# Nanobody variants against a Xanthomonadales phospholipid transport protein

The target was the phospholipid transport system transporter-binding protein from Xanthomonadales.

Target sequence: MSEVGTRIERVDAGRVRLGGRLGFHEAAAMAGRWRDFAADGGEIELDISGLQQVDSATLAVLLDWAARLRRAGGRLRLRGVPAGLVALAHLSDTEGLLGLEPSRGA

Starting nanobody, numbered sequentially along the chain: EVQLVESGGRLVRTGGSLRLSCAASGFTISNFGVGWFRQAPGKEREVVAAISHRNNKTWHADSVKGRFTISRDNAKNTVYLQMNSLKPEDTAVYYCAAWVYNSRTGVITEYWGQGTQVTVSS

All structures and binding effects described here were computed predictions, not laboratory measurements.

## His53→Arg + Trp99→Met

In the starting nanobody, the first baseline, CDR2 His53 hydrogen-bonded to target Asp93, and CDR3 Trp99 lay against target Ser56, Leu88 and Leu91. With arginine and methionine in their places, predicted binding was improved, and both edits were carried forward.

Arg53 formed a salt bridge with Asp93, while Met99 kept the leucine contacts without Ser56. Binder Ser52 lost contact with target His90. Charge pairing or a more adaptable hydrophobic side chain could have helped, but their contributions were not separated.

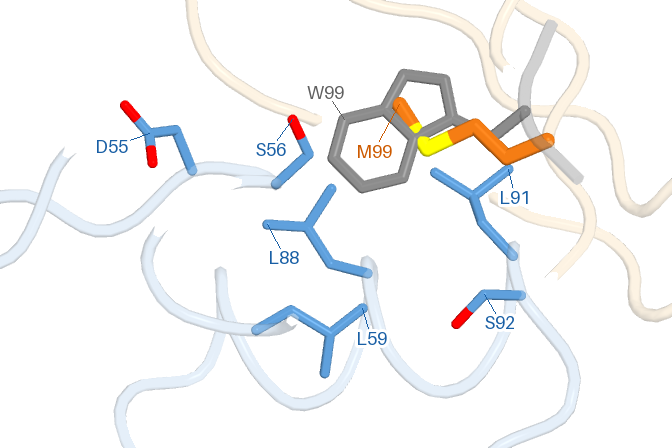
Trp99→Met, with the old side chain gray, the new one orange, and target Asp55, Ser56, Leu59, Leu88, Leu91 and Ser92 blue. Each close-up shows one of several predicted models, with close polar atoms joined by dashes; the description keeps to bonds found in a majority of the models.

## Arg53→Glu + Tyr101→Trp

This candidate reversed the charge paired with target Asp93 and enlarged CDR3 Tyr101, which rested against target Leu63, Thr94 and Leu97. The modelled interaction got much weaker, and the baseline stood.

No reliable binding arrangement emerged, so new contacts could not be assigned. Repulsion between Glu53 and Asp93 was one plausible cause, and crowding by the larger indole ring another.

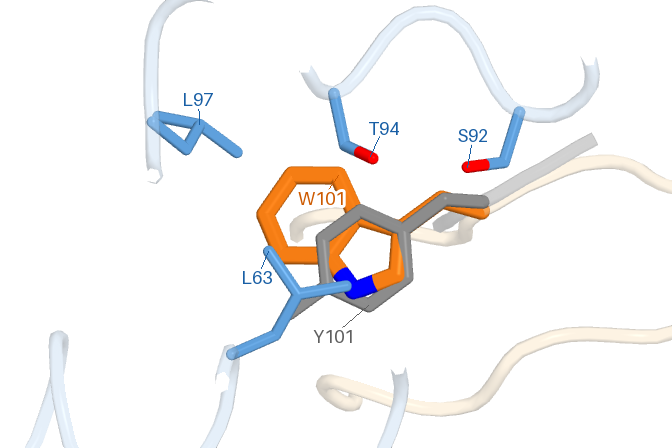
Tyr101→Trp beside target Leu63, Ser92, Thr94 and Leu97.

## Thr58→Gln + Ile108→Leu

CDR2 Thr58 only grazed target His90, whereas CDR3 Ile108 contacted target Leu59 and Ala60. Together the edits were predicted to boost binding, and both joined the baseline.

Gln58 remained marginal, and Leu108 retained Leu59 but not Ala60. Target His90 regained contact with binder Ser52 and lost its packing with binder Lys57. These small exchanges did not clearly explain the gain.

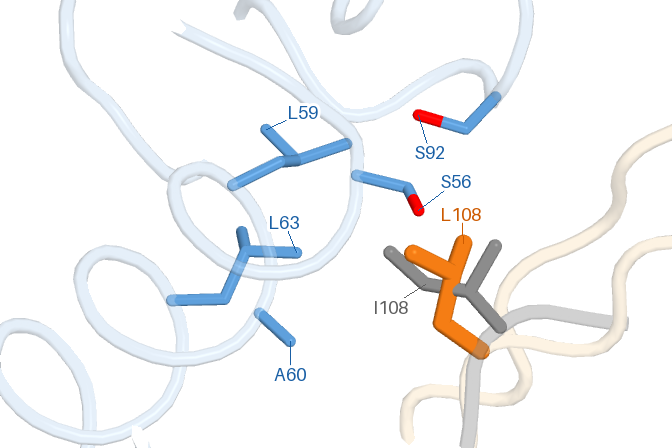
Ile108→Leu near target Ser56, Leu59, Ala60, Leu63 and Ser92.

## Leu108→His + Glu110→Leu

Within CDR3, Leu108 touched target Leu59 and Glu110 hydrogen-bonded to target Ser56. Predicted binding was sharply reduced when both were replaced, and neither edit was kept.

The nanobody could not be placed with confidence. A leucine side chain cannot accept a hydrogen bond from serine, and histidine is a more polar neighbor for Leu59, so either edit might have mismatched its surroundings.

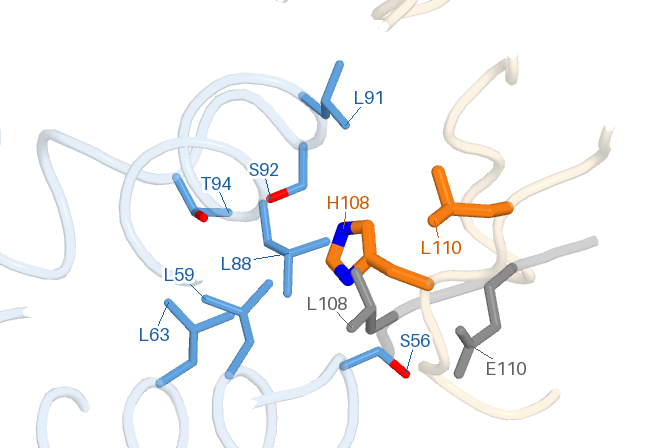
Leu108→His + Glu110→Leu with target residues including Ser56, Leu59 and Leu63.

## Ser52→Asn

CDR2 Ser52, which sat against target His90, was exchanged for a longer side chain ending in an amide. The modelled interaction got stronger, and this candidate became the baseline.

Asn52 kept the His90 contact and also reached target Asp93, forming a hydrogen bond. Binder Arg53 traded its Asp93 salt bridge for a backbone hydrogen bond, binder Arg54 gained a salt bridge with target Glu101, and binder Lys57 settled against His90 again. Binder Leu108 drew away from target Leu59. The gain belonged to this single edit, and probably arose from the reorganized polar network around Asp93.

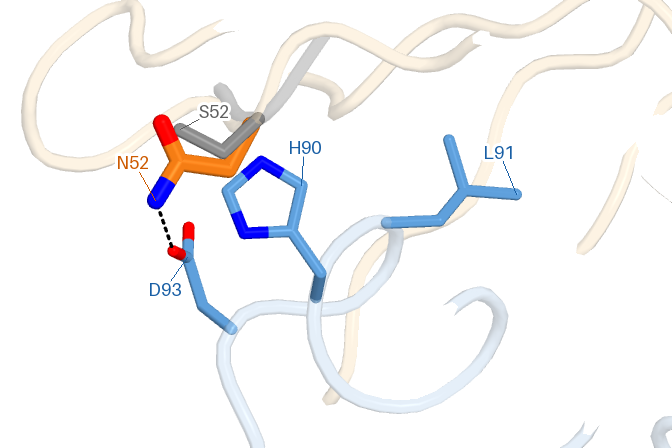
Ser52→Asn alongside target His90, Leu91 and Asp93.

## Gly35→Phe

An aromatic ring was added at CDR1 Gly35, which had made only glancing contact with target Leu91. The edit was predicted to diminish binding greatly and was dropped.

The resulting complex was too uncertain to interpret. Glycine has no side chain, so its faint contact need not have meant there was room to spare. Phenylalanine probably crowded the space where Leu91 met the nanobody.

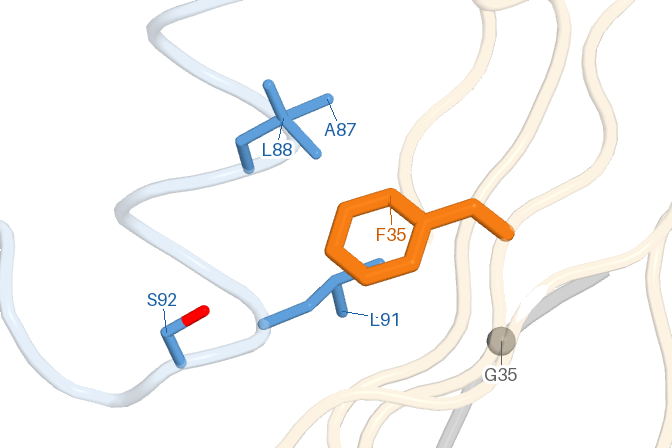
Gly35→Phe with target Ala87, Leu88, Leu91 and Ser92.

## Asn52→Ser + Arg54→Ile

Binder Asn52 touched target His90 and hydrogen-bonded to target Asp93. Binder Arg54 made a backbone hydrogen bond with Asp93 and a salt bridge with target Glu101. Predicted binding was reduced by the paired edits, leaving the baseline in place.

Ser52 still hydrogen-bonded to Asp93 but lost the packing, and Ile54 merely lay against that aspartate. Binder Arg53 recovered its salt bridge, apparently without compensating. Since serine had already ranked below asparagine, the effect of isoleucine remained unclear.

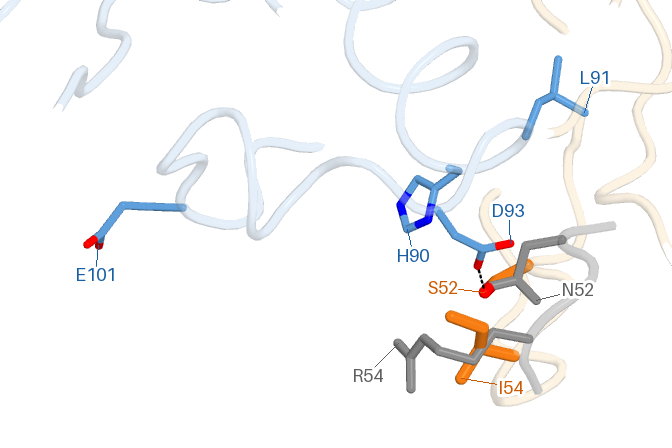
Asn52→Ser + Arg54→Ile near target His90, Leu91, Asp93 and Glu101.

## Met99→Phe + Tyr101→Phe

Binder Met99 contacted target Leu88 and Leu91, and binder Tyr101 contacted target Leu63, Thr94 and Leu97. With phenylalanine at both positions, predicted binding was essentially unchanged, and the baseline was retained.

Phe99 added target Ser56 and Ser92 to the leucine contacts, and Phe101 kept all of tyrosine's partners. Elsewhere, binder Leu108 regained target Leu59, while binder Arg54 lost its salt bridge. The tyrosine hydroxyl looked dispensable, although opposing effects could have cancelled.

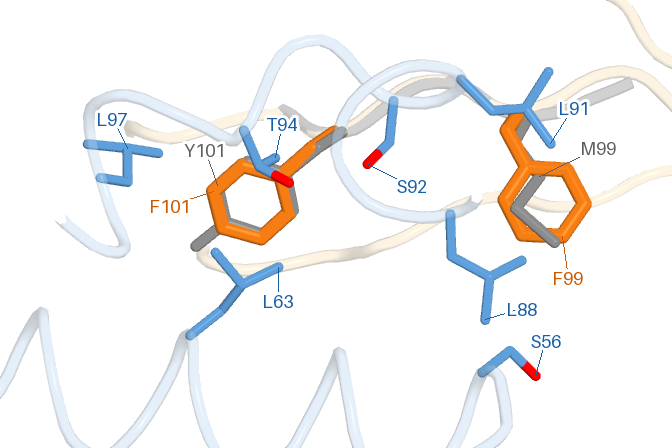
Met99→Phe + Tyr101→Phe among target Ser56, Leu63, Leu88, Leu91, Ser92, Thr94 and Leu97.

## Met99→Arg + Leu108→Ile

Binder Met99 lay against target Leu88 and Leu91, while binder Leu108 by now only brushed target Ser56, Leu59 and Ser92. The modelled interaction became far weaker, and the candidate was set aside.

Arg99 still reached both leucines, Ile108 contacted target Ala60, and the binder's framework Val47 lost Leu88. Burying a charge among leucines was a likely cost, though the return to isoleucine may have contributed.

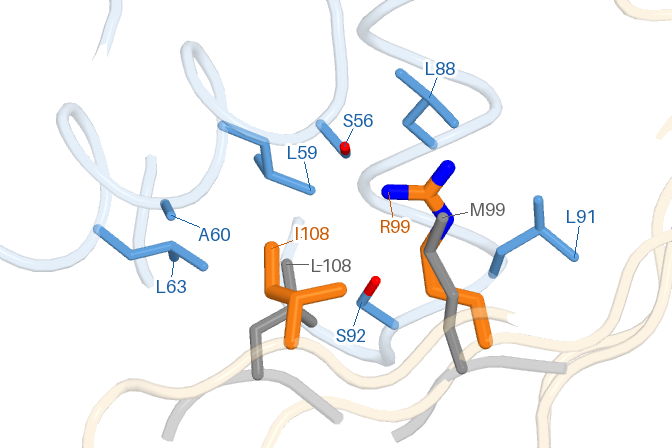
Met99→Arg + Leu108→Ile with target residues including Leu59, Ala60, Leu88 and Leu91.

## Ala50→Phe + Gln58→Tyr

Aromatic rings replaced CDR2 Ala50, which contacted target Leu91, and Gln58, which skimmed target His90. Predicted binding was strongly reduced, so the baseline held.

The nanobody shifted on the target. Phe50 met target Ala87 and His90 instead of Leu91, and Tyr58 found no lasting partner. CDR3 gained contacts, but binder Asn52 lost its packing against target His90 and Asp93. The added bulk may have pushed CDR2 out of position.

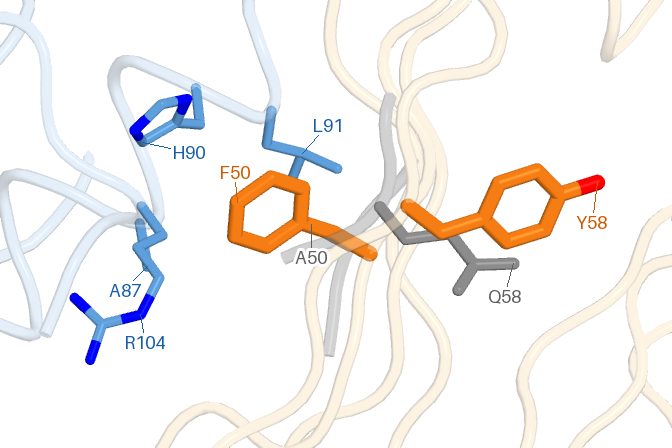
Ala50→Phe + Gln58→Tyr beside target Ala87, His90, Leu91 and Arg104.

## Ala50→Trp + Tyr101→Met

This candidate enlarged binder Ala50, next to target Leu91, and removed the ring that met target Leu63, Thr94 and Leu97. The combination was predicted to diminish binding and was not adopted.

Trp50 touched target Ala87, His90 and Leu91, and binder Gly33 gained a backbone hydrogen bond with Leu91. However, Met101 kept only Thr94, and binder Asn52 lost its His90 contact and its hydrogen bond to target Asp93. These losses seemed to outweigh the added contacts.

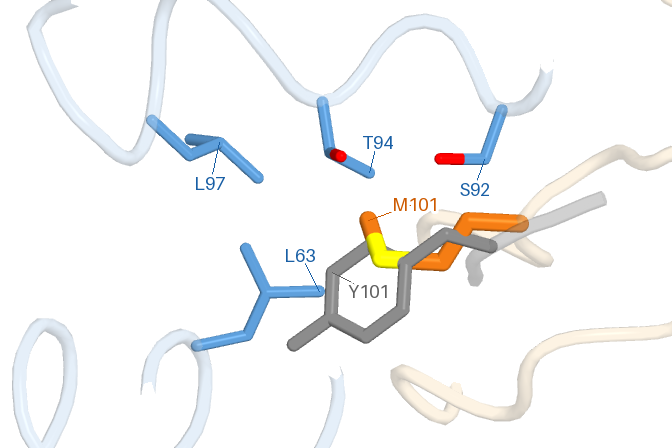
Tyr101→Met facing target Leu63, Ser92, Thr94 and Leu97.

## Asn52→Thr + Arg53→His

Both binder residues hydrogen-bonded to target Asp93, Arg53 through a backbone bond, and Asn52 also touched target His90. After the edits, the modelled interaction was much weaker, and both were discarded.

Thr52 retained only His90, and His53 scarcely reached Asp93. Binder Arg54 switched its salt bridge from target Glu101 to Asp93 and lost its backbone hydrogen bond. A salt bridge evidently could not stand in for the wider hydrogen-bond network.

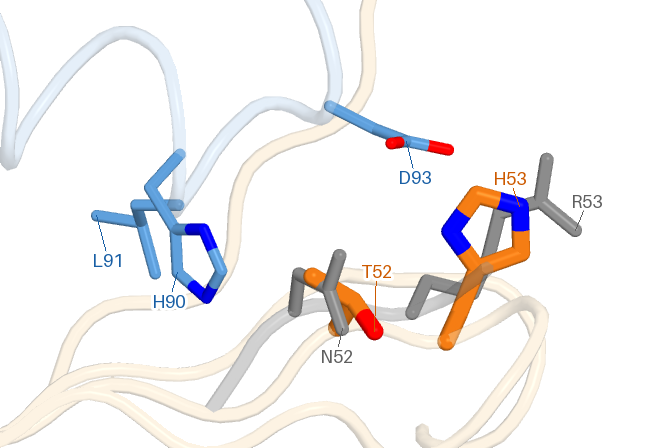
Asn52→Thr + Arg53→His next to target His90, Leu91 and Asp93.

## Val34→Met

CDR1 Val34 made only faint contact with target Leu91. Lengthening it to methionine left predicted binding about the same, and valine stayed in the baseline.

Met34 was equally peripheral, which probably explained the tolerance. Binder Arg53 regained its salt bridge with target Asp93, and binder Met99 and Leu108 picked up target Ser92 and Leu59, respectively, without a clear benefit.

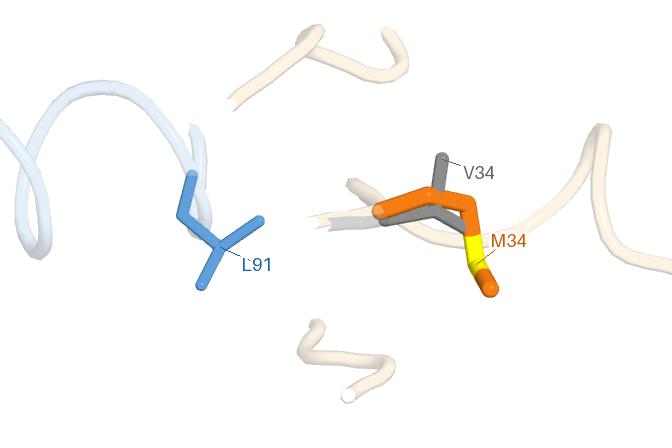
Val34→Met near target Leu91.

## Leu108→Ala

Binder Leu108, in light contact with target Ser56, Leu59 and Ser92, was trimmed to alanine. Predicted binding was reduced, so leucine was kept.

Ala108 had no persistent target contact. Binder Met99 gained Ser92, while binder Val47 lost target Leu88. This single edit suggested that leucine did more than its light contacts implied, perhaps by covering the edge of the hydrophobic surface or supporting the shape of CDR3.

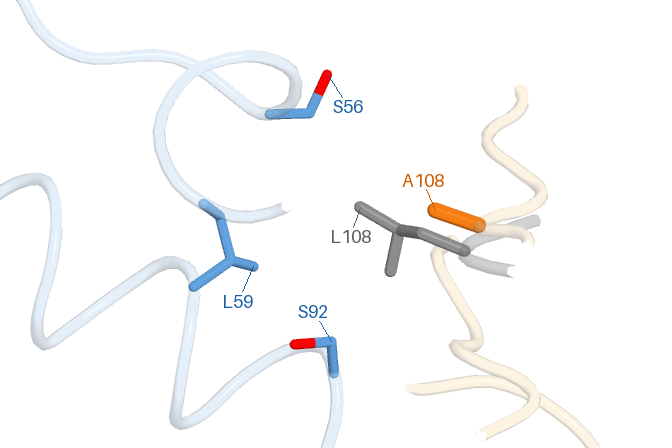
Leu108→Ala with target Ser56, Leu59 and Ser92.

## Asn52→Ser + Met99→Trp

Two starting residues were restored, replacing binder Asn52 at target His90 and Asp93, and binder Met99 at target Leu88 and Leu91. This was predicted to diminish binding severely, and the baseline remained.

Trp99 spread across target Ser56, Leu59, Leu88, Leu91 and Ser92. Ser52 touched only His90, however, and binder Arg53 and Arg54 lost their backbone hydrogen bonds with Asp93. Broader contact in CDR3 apparently did not offset a loosened CDR2.

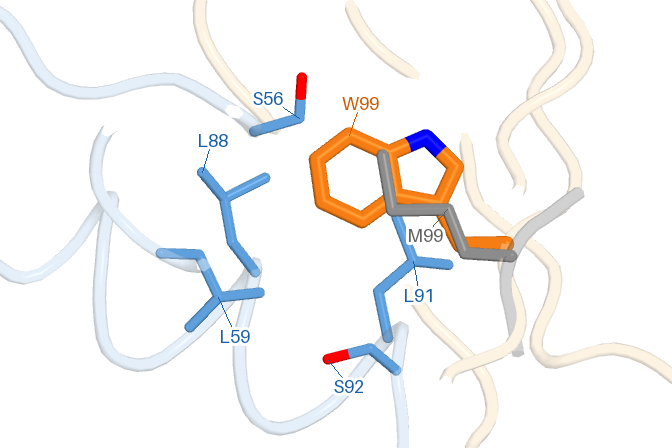
Met99→Trp against target Ser56, Leu59, Leu88, Leu91 and Ser92.

## Gln58→Leu + Glu110→Ser

Binder Gln58 lay at the fringe of target His90, and binder Glu110 hydrogen-bonded to target Ser56. The modelled interaction got weaker, and neither edit was carried forward.

Leu58 stayed marginal, while Ser110 only grazed Ser56. Binder Met99 and Leu108 gained contacts with target Ser92 and Leu59, respectively. Serine was probably too short to preserve the hydrogen bond, although a cost from Leu58 could not be excluded.

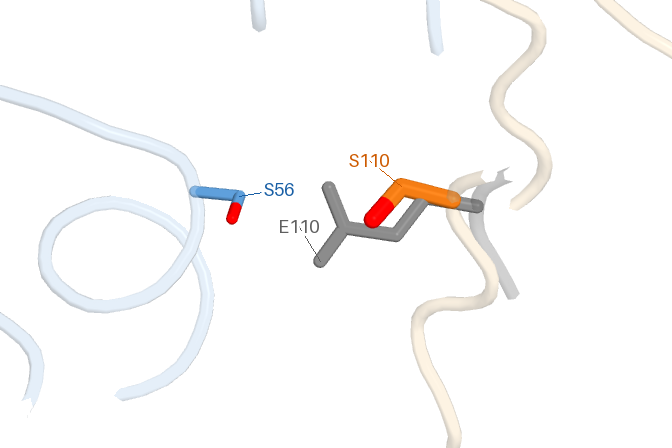
Glu110→Ser opposite target Ser56.

## Arg54→Asp + Gln58→Leu

Binder Arg54 had a backbone hydrogen bond with target Asp93 and a salt bridge with target Glu101, while binder Gln58 brushed target His90. Predicted binding was greatly reduced, and the candidate was rejected.

Asp54 placed a negative charge close to Asp93, and binder Asn52 lost its hold on that residue, although binder Arg53 formed a salt bridge to it. Leu58 remained peripheral. Repulsion at this acidic site was the likeliest explanation, but the aspartate was never tested alone.

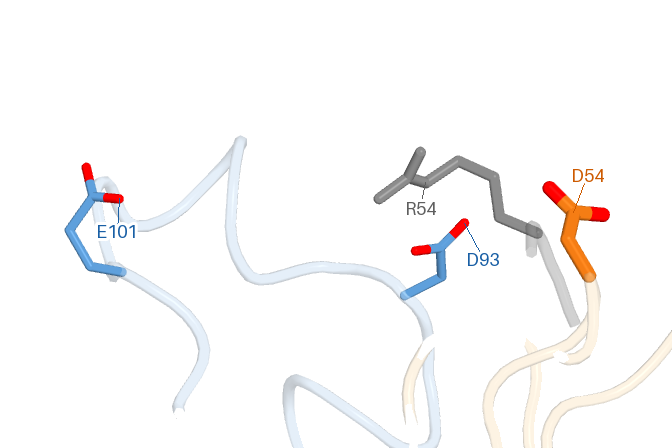
Arg54→Asp beside target Asp93 and Glu101.

## Ser52→Asn + His53→Arg + Thr58→Gln + Trp99→Met + Ile108→Leu

The best design overall was the baseline established by Ser52→Asn, carrying these five edits. Its predicted binding was greatly improved over the start, and its interface was modelled with moderate confidence.

Final sequence: EVQLVESGGRLVRTGGSLRLSCAASGFTISNFGVGWFRQAPGKEREVVAAINRRNNKQWHADSVKGRFTISRDNAKNTVYLQMNSLKPEDTAVYYCAAMVYNSRTGVLTEYWGQGTQVTVSS

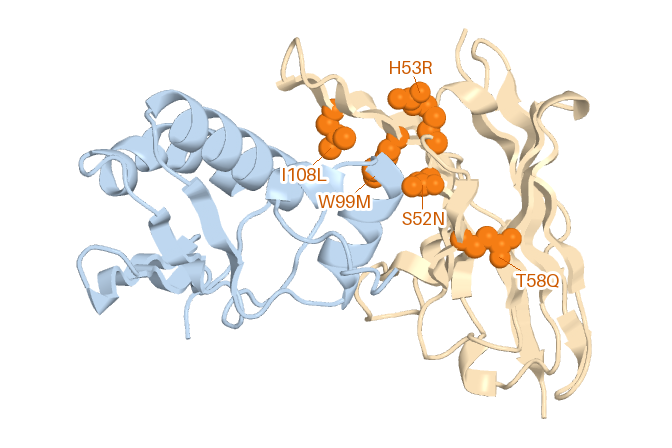
The final complex, with the target pale blue, the binder pale orange, and side chains that differ from the start as orange spheres.

## What the predictions favored against this target

Around target His90 and the acidic loop residues Asp93 and Glu101, the predictions favored a polar, positively charged CDR2. Binder Asn52 had the clearest support, accompanied by Arg53 and Arg54, with Lys57 and Trp59 against His90.

The target's helical surface was best matched by hydrophobic side chains: methionine or phenylalanine at binder position 99 for target Leu88 and Leu91, tyrosine or phenylalanine at 101 for target Leu63, Thr94 and Leu97, and leucine at 108. Binder Phe37 and Val47 also contacted this surface but were never varied. Binder Glu110 supplied a hydrogen bond to target Ser56.

Single edits argued against bulk at binder position 35 and truncation at 108. With less certainty, because the edits came in pairs, the predictions also disfavored large rings at 50, acidic residues at 53 or 54, arginine at 99, and loss of the glutamate at 110.